# Mutations in a minibinder against the Bean yellow mosaic virus peptidase

Target, the Peptidase C4 domain of the viral genome polyprotein: SLSKIGGLRDYNPIAANVCLLENESAEYCDEIYGIGYGNVIITNQHLFRHNNGELTIKSKHGTFKCKNTCALKLLPIEGHDLLLIQMPKDFPVFPQKLRFREPTHEDKIVLVSTNFQEKSFSSVVSESSNISRVKQANFFKHWISTVAGQCGNPMVSTKDGFIVGIHSLTAVSGDLNVFTSIPPNFEDEVLKQMSKKSWCCGWKLNMSQIGWDGIKIVD

Starting design, a 73-residue minibinder: MTDRERVRQLNAEIRAAEARGTEAGRELADRLRPEMLRLARRVAVAYARATGRRQPPPIVDFKGDAGLFMPPN

Computed backbone of the complex, before any changes:
Amino acid sequence: SLSKIGGLRDYNPIAANVCLLENESAEYCDEIYGIGYGNVIITNQHLFRHNNGELTIKSKHGTFKCKNTCALKLLPIEGHDLLLIQMPKDFPVFPQKLRFREPTHEDKIVLVSTNFQEKSFSSVVSESSNISRVKQANFFKHWISTVAGQCGNPMVSTKDGFIVGIHSLTAVSGDLNVFTSIPPNFEDEVLKQMSKKSWCCGWKLNMSQIGWDGIKIVD
Amino acid sequence: MTDRERVRQLNAEIRAAEARGTEAGRELADRLRPEMLRLARRVAVAYARATGRRQPPPIVDFKGDAGLFMPPN
Repeated sequence: SLSKIGGLRDYNPIAANVCLLENESAEYCDEIYGIGYGNVIITNQHLFRHNNGELTIKSKHGTFKCKNTCALKLLPIEGHDLLLIQMPKDFPVFPQKLRFREPTHEDKIVLVSTNFQEKSFSSVVSESSNISRVKQANFFKHWISTVAGQCGNPMVSTKDGFIVGIHSLTAVSGDLNVFTSIPPNFEDEVLKQMSKKSWCCGWKLNMSQIGWDGIKIVD
Repeated sequence: MTDRERVRQLNAEIRAAEARGTEAGRELADRLRPEMLRLARRVAVAYARATGRRQPPPIVDFKGDAGLFMPPN
């Protein structure tokens, strides 16, 4: 890990692996961020709340399109708004240097992102925020000011530069956000989860399947 | 007052009512919750319009931690 007490921390290695994912069909166009790690992209499960889109991925490696999302290996992480996407062999591979861990209540976090507007690439690092766990859930409150479409961006601890979660939801009241936490042993379980058979077809945001006790989708 | 500010106000009132731990508090929270949800749906519709989305985001209720949330995209 990178350690710098009270000093500047270099978030560029994280920002360089941030991707922009677009899931588009006749009914919707959803844009969220993801994090590249080897041949895997880590993002929110709710990206696929509609199951018939075309996926476009923009990264430092350029633009990749997948017209048949049912061919992708999709591994949801139970109890979290986390989804792992295994990319085909023709997709460029990211470095596997990023580190992931469960957040603690003592962490202060920043949001790290990448600006893909106008064909330019630039890192964005937010102000820091304290965090607080949502009771009995794998979600943490944070108070970083966000703009629309920032789901999927890594939440990074200033303590050690580890990714502790990804941005997930915003309060309807507008006064706070939540990120979904990285589970324990994620690096090992990423490999294990990618070995499971998993299919993209028919996915919607499914709060009950991911063990979000005390959480309800209100429609 | 905006719909977002009203939702924030109602959420705070509901949390305070529930924190009392009494039946009167729970009854007050139950009376306020439908109005908060109605306004929250209105916020989600306005959010979709402002961000160019074809449909409003779903609303997520974190029960026990009293709050309504939505995916921002």

The binder's tail runs along the target's Leu169 to Val172 and ends near its His46 and Cys151. An earlier stretch of the binder pairs with the target backbone between Gly214 and Val218, while two binder helices gather around the target's Val172 and Ser173.

All structures and binding changes here are computational predictions, not experimental observations. Each mutant is compared with the working design, the best one up to that point.

## M70N

What happens when Met70, in the binder's second strand, becomes asparagine?

Predicted binding is far weaker, so methionine stays. Met70 pairs its backbone with target Thr170 and rests against Thr170 and Val172. The mutant cannot be placed reliably, but a short polar side chain plausibly covers this surface poorly.

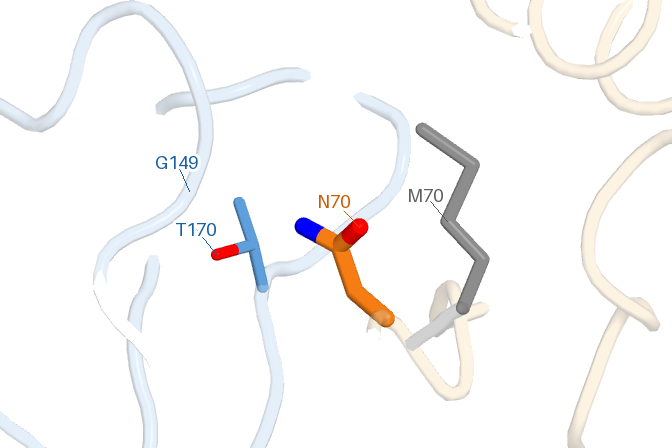
M70N near target Gly149 and Thr170, with the old binder laid onto the new pose, the old side chain gray, the new one orange and target residues blue. In every panel, a dashed line is a polar contact in that particular model; some don't hold up in repeat predictions, and the text doesn't count them.

## F62Y

How does adding a hydroxyl to Phe62, in the binder's first strand, affect binding?

The mutation is predicted to be harmful and is dropped. Tyrosine still meets target Val134, Leu169 and Ile215 but loses Phe139. This largely nonpolar patch may offer the hydroxyl no suitable partner.

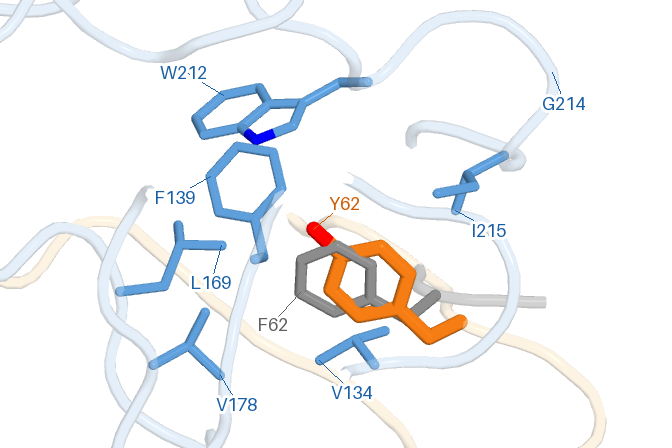
F62Y among target residues including Val134, Phe139, Leu169 and Ile215.

## M70Y

What if binder Met70 becomes tyrosine?

Predicted binding is about the same, and the working design keeps methionine. Tyrosine preserves the backbone pairing with target Thr170 and the packing against Thr170 and Val172. Taken with M70N, this suggests that ample nonpolar surface matters more here than exact shape.

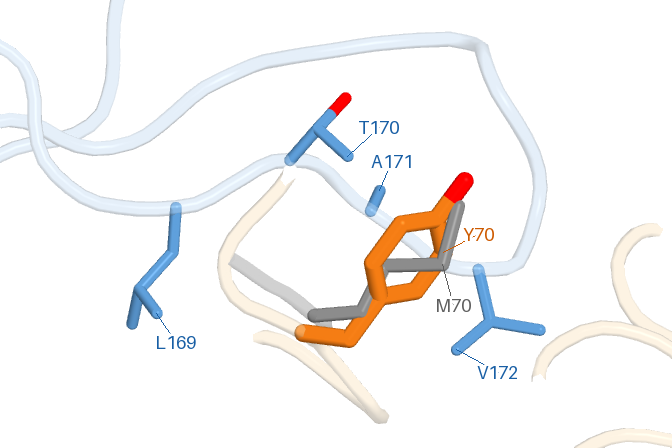
M70Y beside target Leu169, Thr170, Ala171 and Val172.

## R4M

What does methionine do in place of Arg4, in the binder's first helix?

It is predicted to be harmless but brings no gain, so Arg4 remains. Arginine's hydrogen bond to the backbone of target Val172 gives way to glancing contact with Val172, Ser173 and Gly174. That bond appears dispensable.

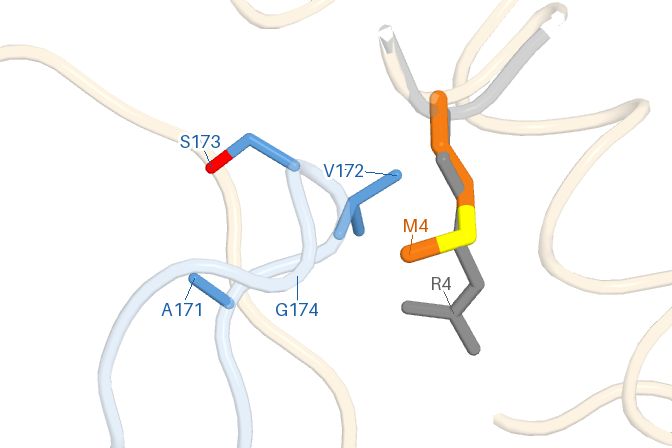
R4M beside target Ala171, Val172, Ser173 and Gly174.

## Q55H

How does histidine compare with glutamine at binder loop position 55?

It is predicted to improve binding, and Q55H joins the working design. Gln55 has no consistent partner, whereas histidine lies against target Tyr28. A flat, fairly rigid ring probably suits that aromatic neighbor better than a flexible amide does.

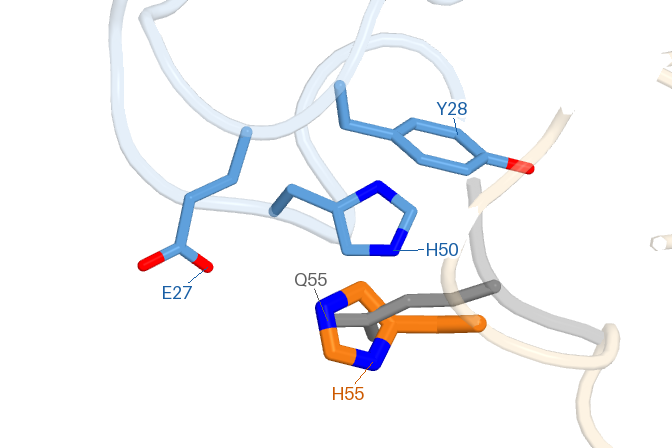
Q55H with target Glu27, Tyr28 and His50.

## V43I

What follows when Val43, in the binder's second helix, grows to isoleucine?

Predicted binding hardly changes, and valine stays. Both branched side chains touch target Val172, and the extra carbon finds no new partner.

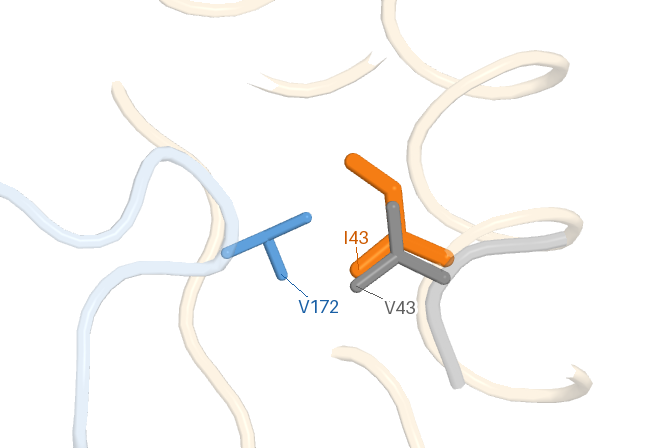
V43I next to target Val172.

## V43M and Y47V

What do V43M and Y47V do together in that helix?

They are predicted to impair binding, and neither is kept. Met43 still reaches target Val172, while Val47 gives up tyrosine's faint contact with target Ala148. Binder Arg4, Val7 and Arg8 also lose contacts, perhaps because the helices shift, but the cost cannot be assigned to either mutation.

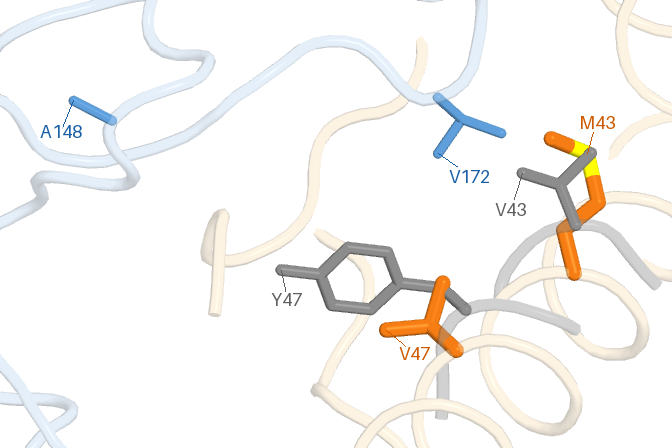
V43M and Y47V with target Ala148 and Val172.

## K63E

What comes of reversing the charge of binder loop residue Lys63?

Predicted binding stays about level, so lysine is retained. Lys63 only grazes target Gly214, while glutamate forms a salt bridge with target Lys216. That attraction may be offset elsewhere, since binder Arg8 loses its salt bridge to target Asp175.

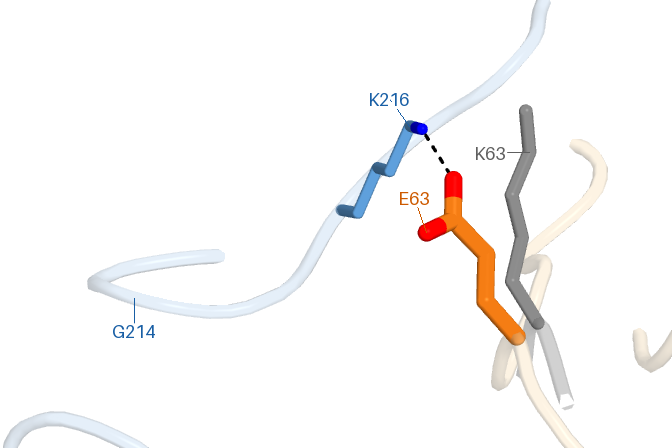
K63E with target Gly214 and Lys216.

## V60I and D61Q

How does a mutant with V60I and D61Q in the first strand fare?

Predicted binding is stronger, and both mutations are carried forward. Binder Val60 touches target Leu169 and Trp212, whereas the larger isoleucine meets Trp212, Ile215 and Ile217. Gln61 keeps the backbone pairing with target Lys216 but stops packing against it. A better hydrophobic fit at position 60 is plausible, though neither mutation is tested alone.

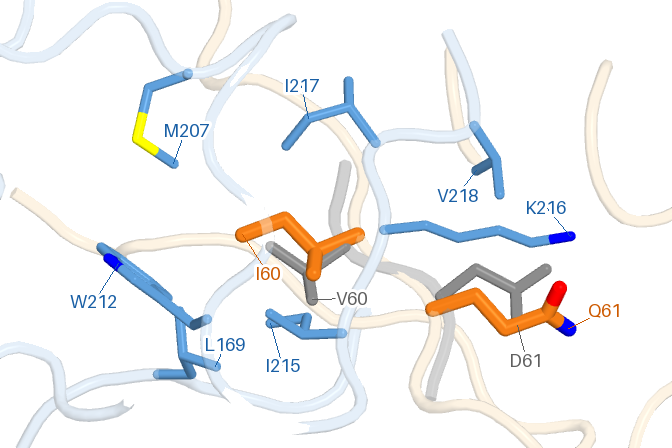
V60I and D61Q among target residues including Leu169, Trp212, Ile215, Lys216 and Ile217.

## Y47L and L68Y

What about Y47L in the second helix combined with L68Y in the loop before the second strand?

Predicted binding is probably weaker, so both are left out. Tyr68 keeps leucine's backbone pairing and packing with target Val172 and also reaches Val218. Leu47 loses the light touch on target Ala148, and binder Ala40 no longer rests on Val172. These mixed changes offer no clear explanation.

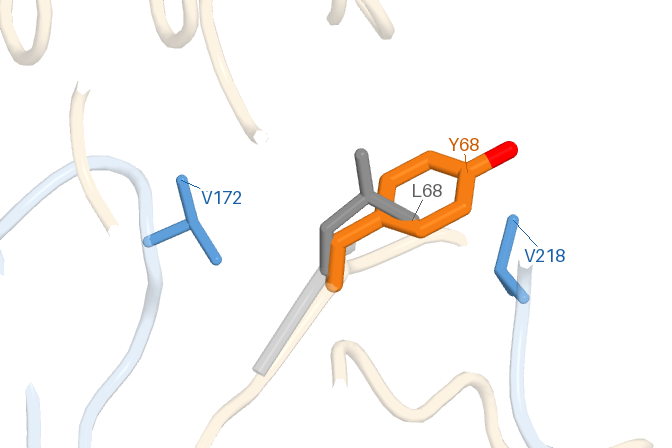
L68Y with target Val172 and Val218.

## P58Y and K63T

What is the effect of P58Y and K63T, in the loops flanking the first strand?

The pair is predicted to be very harmful and is discarded. In the working design, Pro58 brushes target Arg49 and Lys63 pairs its backbone with target Gly214. The mutant has no trustworthy modelled position, so contacts cannot show which mutation is responsible.

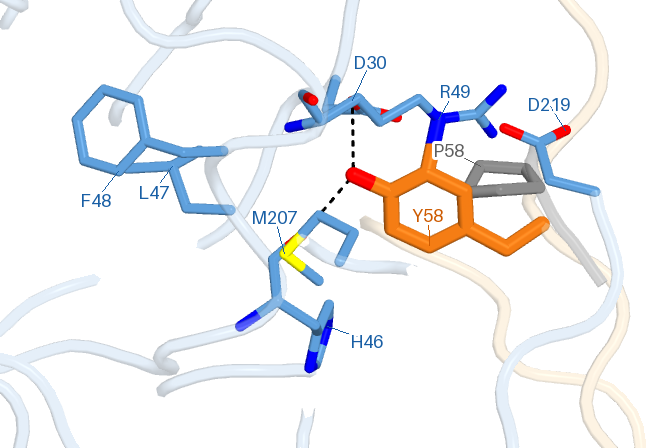
P58Y, with the old binder laid onto the new pose, near target residues including Asp30, His46 and Arg49.

## P72N

What happens when Pro72, near the binder's C-terminus, becomes asparagine?

Predicted binding is slightly stronger, and the working design takes on P72N. Proline sits against target Cys151, Leu169 and Thr170. Asparagine trades the Cys151 contact for His167, hydrogen-bonds to target Thr146 and His167, and makes backbone hydrogen bonds with Gly149 and Ser168. Its side-chain amide and backbone NH, both absent in proline, likely satisfy polar groups in this pocket.

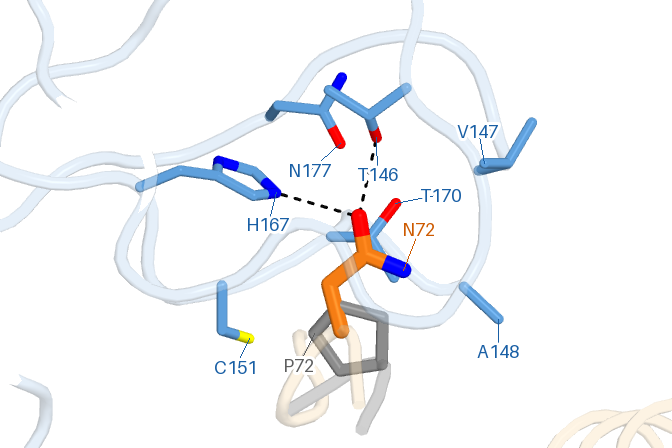
P72N among target residues including Thr146, Cys151, His167 and Thr170.

## V43T and R53L

How does the binder respond to V43T in its second helix plus R53L in the following loop?

Predicted binding is essentially unchanged, and neither mutation is adopted. Threonine, shaped much like valine, still contacts target Val172. Leu53 loses arginine's salt bridge to target Asp30 and only skims Cys29 and Asp30. Binder Arg54 may compensate through new contacts, including a salt bridge to target Glu24.

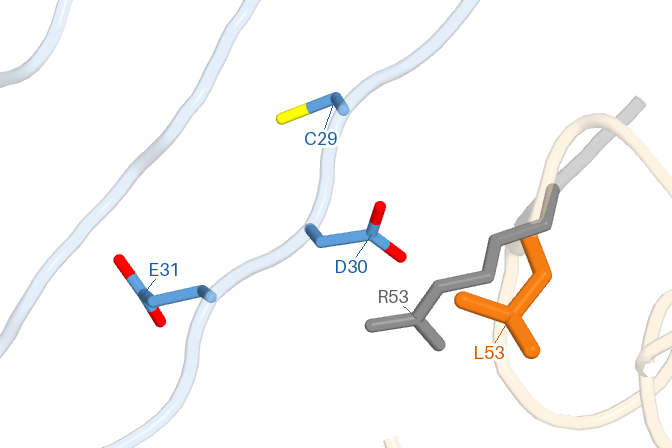
R53L beside target Cys29, Asp30 and Glu31.

## Y47F and P58D

What if Y47F in the second helix accompanies the loop mutation P58D?

The combination is predicted to be harmless, without benefit, and the working design stands. Phe47 lies against target Ala148 as tyrosine does. Asp58 replaces proline's packing against target Arg49 with a salt bridge and also touches target Ile217. The cost of drawing charges out of water may cancel their attraction.

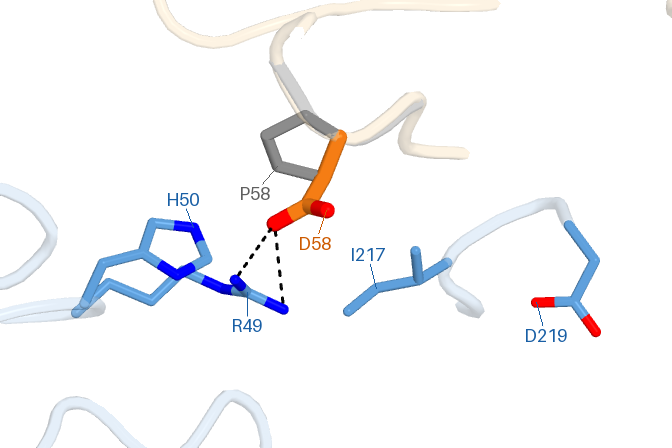
P58D with target Arg49, His50, Ile217 and Asp219.

## M36Q and F69Y

What results from M36Q in the second helix together with F69Y in the second strand?

They are predicted to be slightly helpful, and both are kept. Binder residue 36 has no lasting target contact in either form. Tyr69 retains phenylalanine's contacts with target Leu169, Thr170, Ala171 and Val178 but loses Leu176. Elsewhere, binder Asn11 gains a hydrogen bond to target Ser173, and binder Ile60 meets Leu169. The benefit may be indirect, and neither mutation can claim it alone.

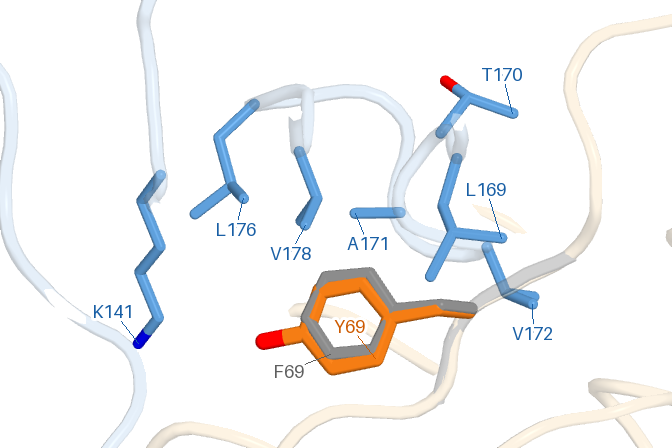
F69Y among target residues including Leu169, Ala171, Leu176 and Val178.

## I59E

What does glutamate do in place of Ile59, just before the binder's first strand?

It is predicted to impair binding severely, so isoleucine stays. Ile59 pairs its backbone with target Val218 and nestles against that residue. The mutant's placement is too uncertain to read, but a charged side chain is probably a poor match for this hydrophobic contact.

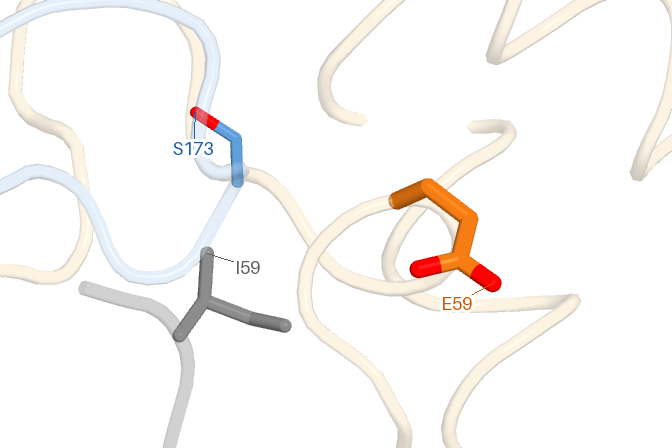
I59E near target Ser173, with the old binder laid onto the new pose.

## The resulting design

The best design carries M36Q, Q55H, V60I, D61Q, F69Y and P72N. Its predicted binding is far stronger than the starting design's, and its interface is modelled with confidence.

Final sequence: MTDRERVRQLNAEIRAAEARGTEAGRELADRLRPEQLRLARRVAVAYARATGRRHPPPIIQFKGDAGLYMPNN

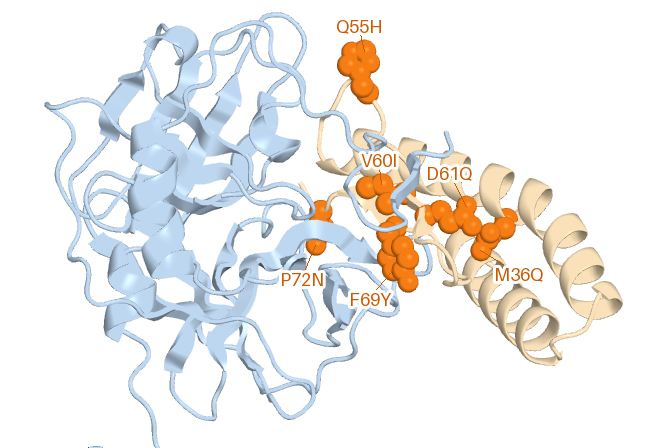
The whole final complex, with the target pale blue, the binder pale orange and side chains that differ from the start as orange spheres.

## What does this target want from a binder?

The predictions favor backbone pairing along two target stretches, backed by nonpolar side chains. Along target Gly214 to Val218, they favor isoleucine at binder position 59, phenylalanine at 62, and Ile60 together with Gln61. Along target Leu169 to Val172, they favor an aromatic ring at binder position 69 and a large side chain, methionine or tyrosine, at 70. Tyr69 has a slight edge when combined with Gln36.

Beyond this core, predicted binding benefits from binder His55 against target Tyr28 and, slightly, from a hydrogen-bonding Asn72 near target Thr146 and His167. Binder position 43 accepts branched side chains against target Val172, while mutants with new salt bridges at 58 or 63 show no net gain.

The predictions argue against glutamate at binder position 59, tyrosine at 62 and asparagine at 70. They also disfavor P58Y with K63T, V43M with Y47V and probably Y47L with L68Y. Those last two pairs hint that an aromatic ring at 47 is worth keeping, although no mutant isolates its effect.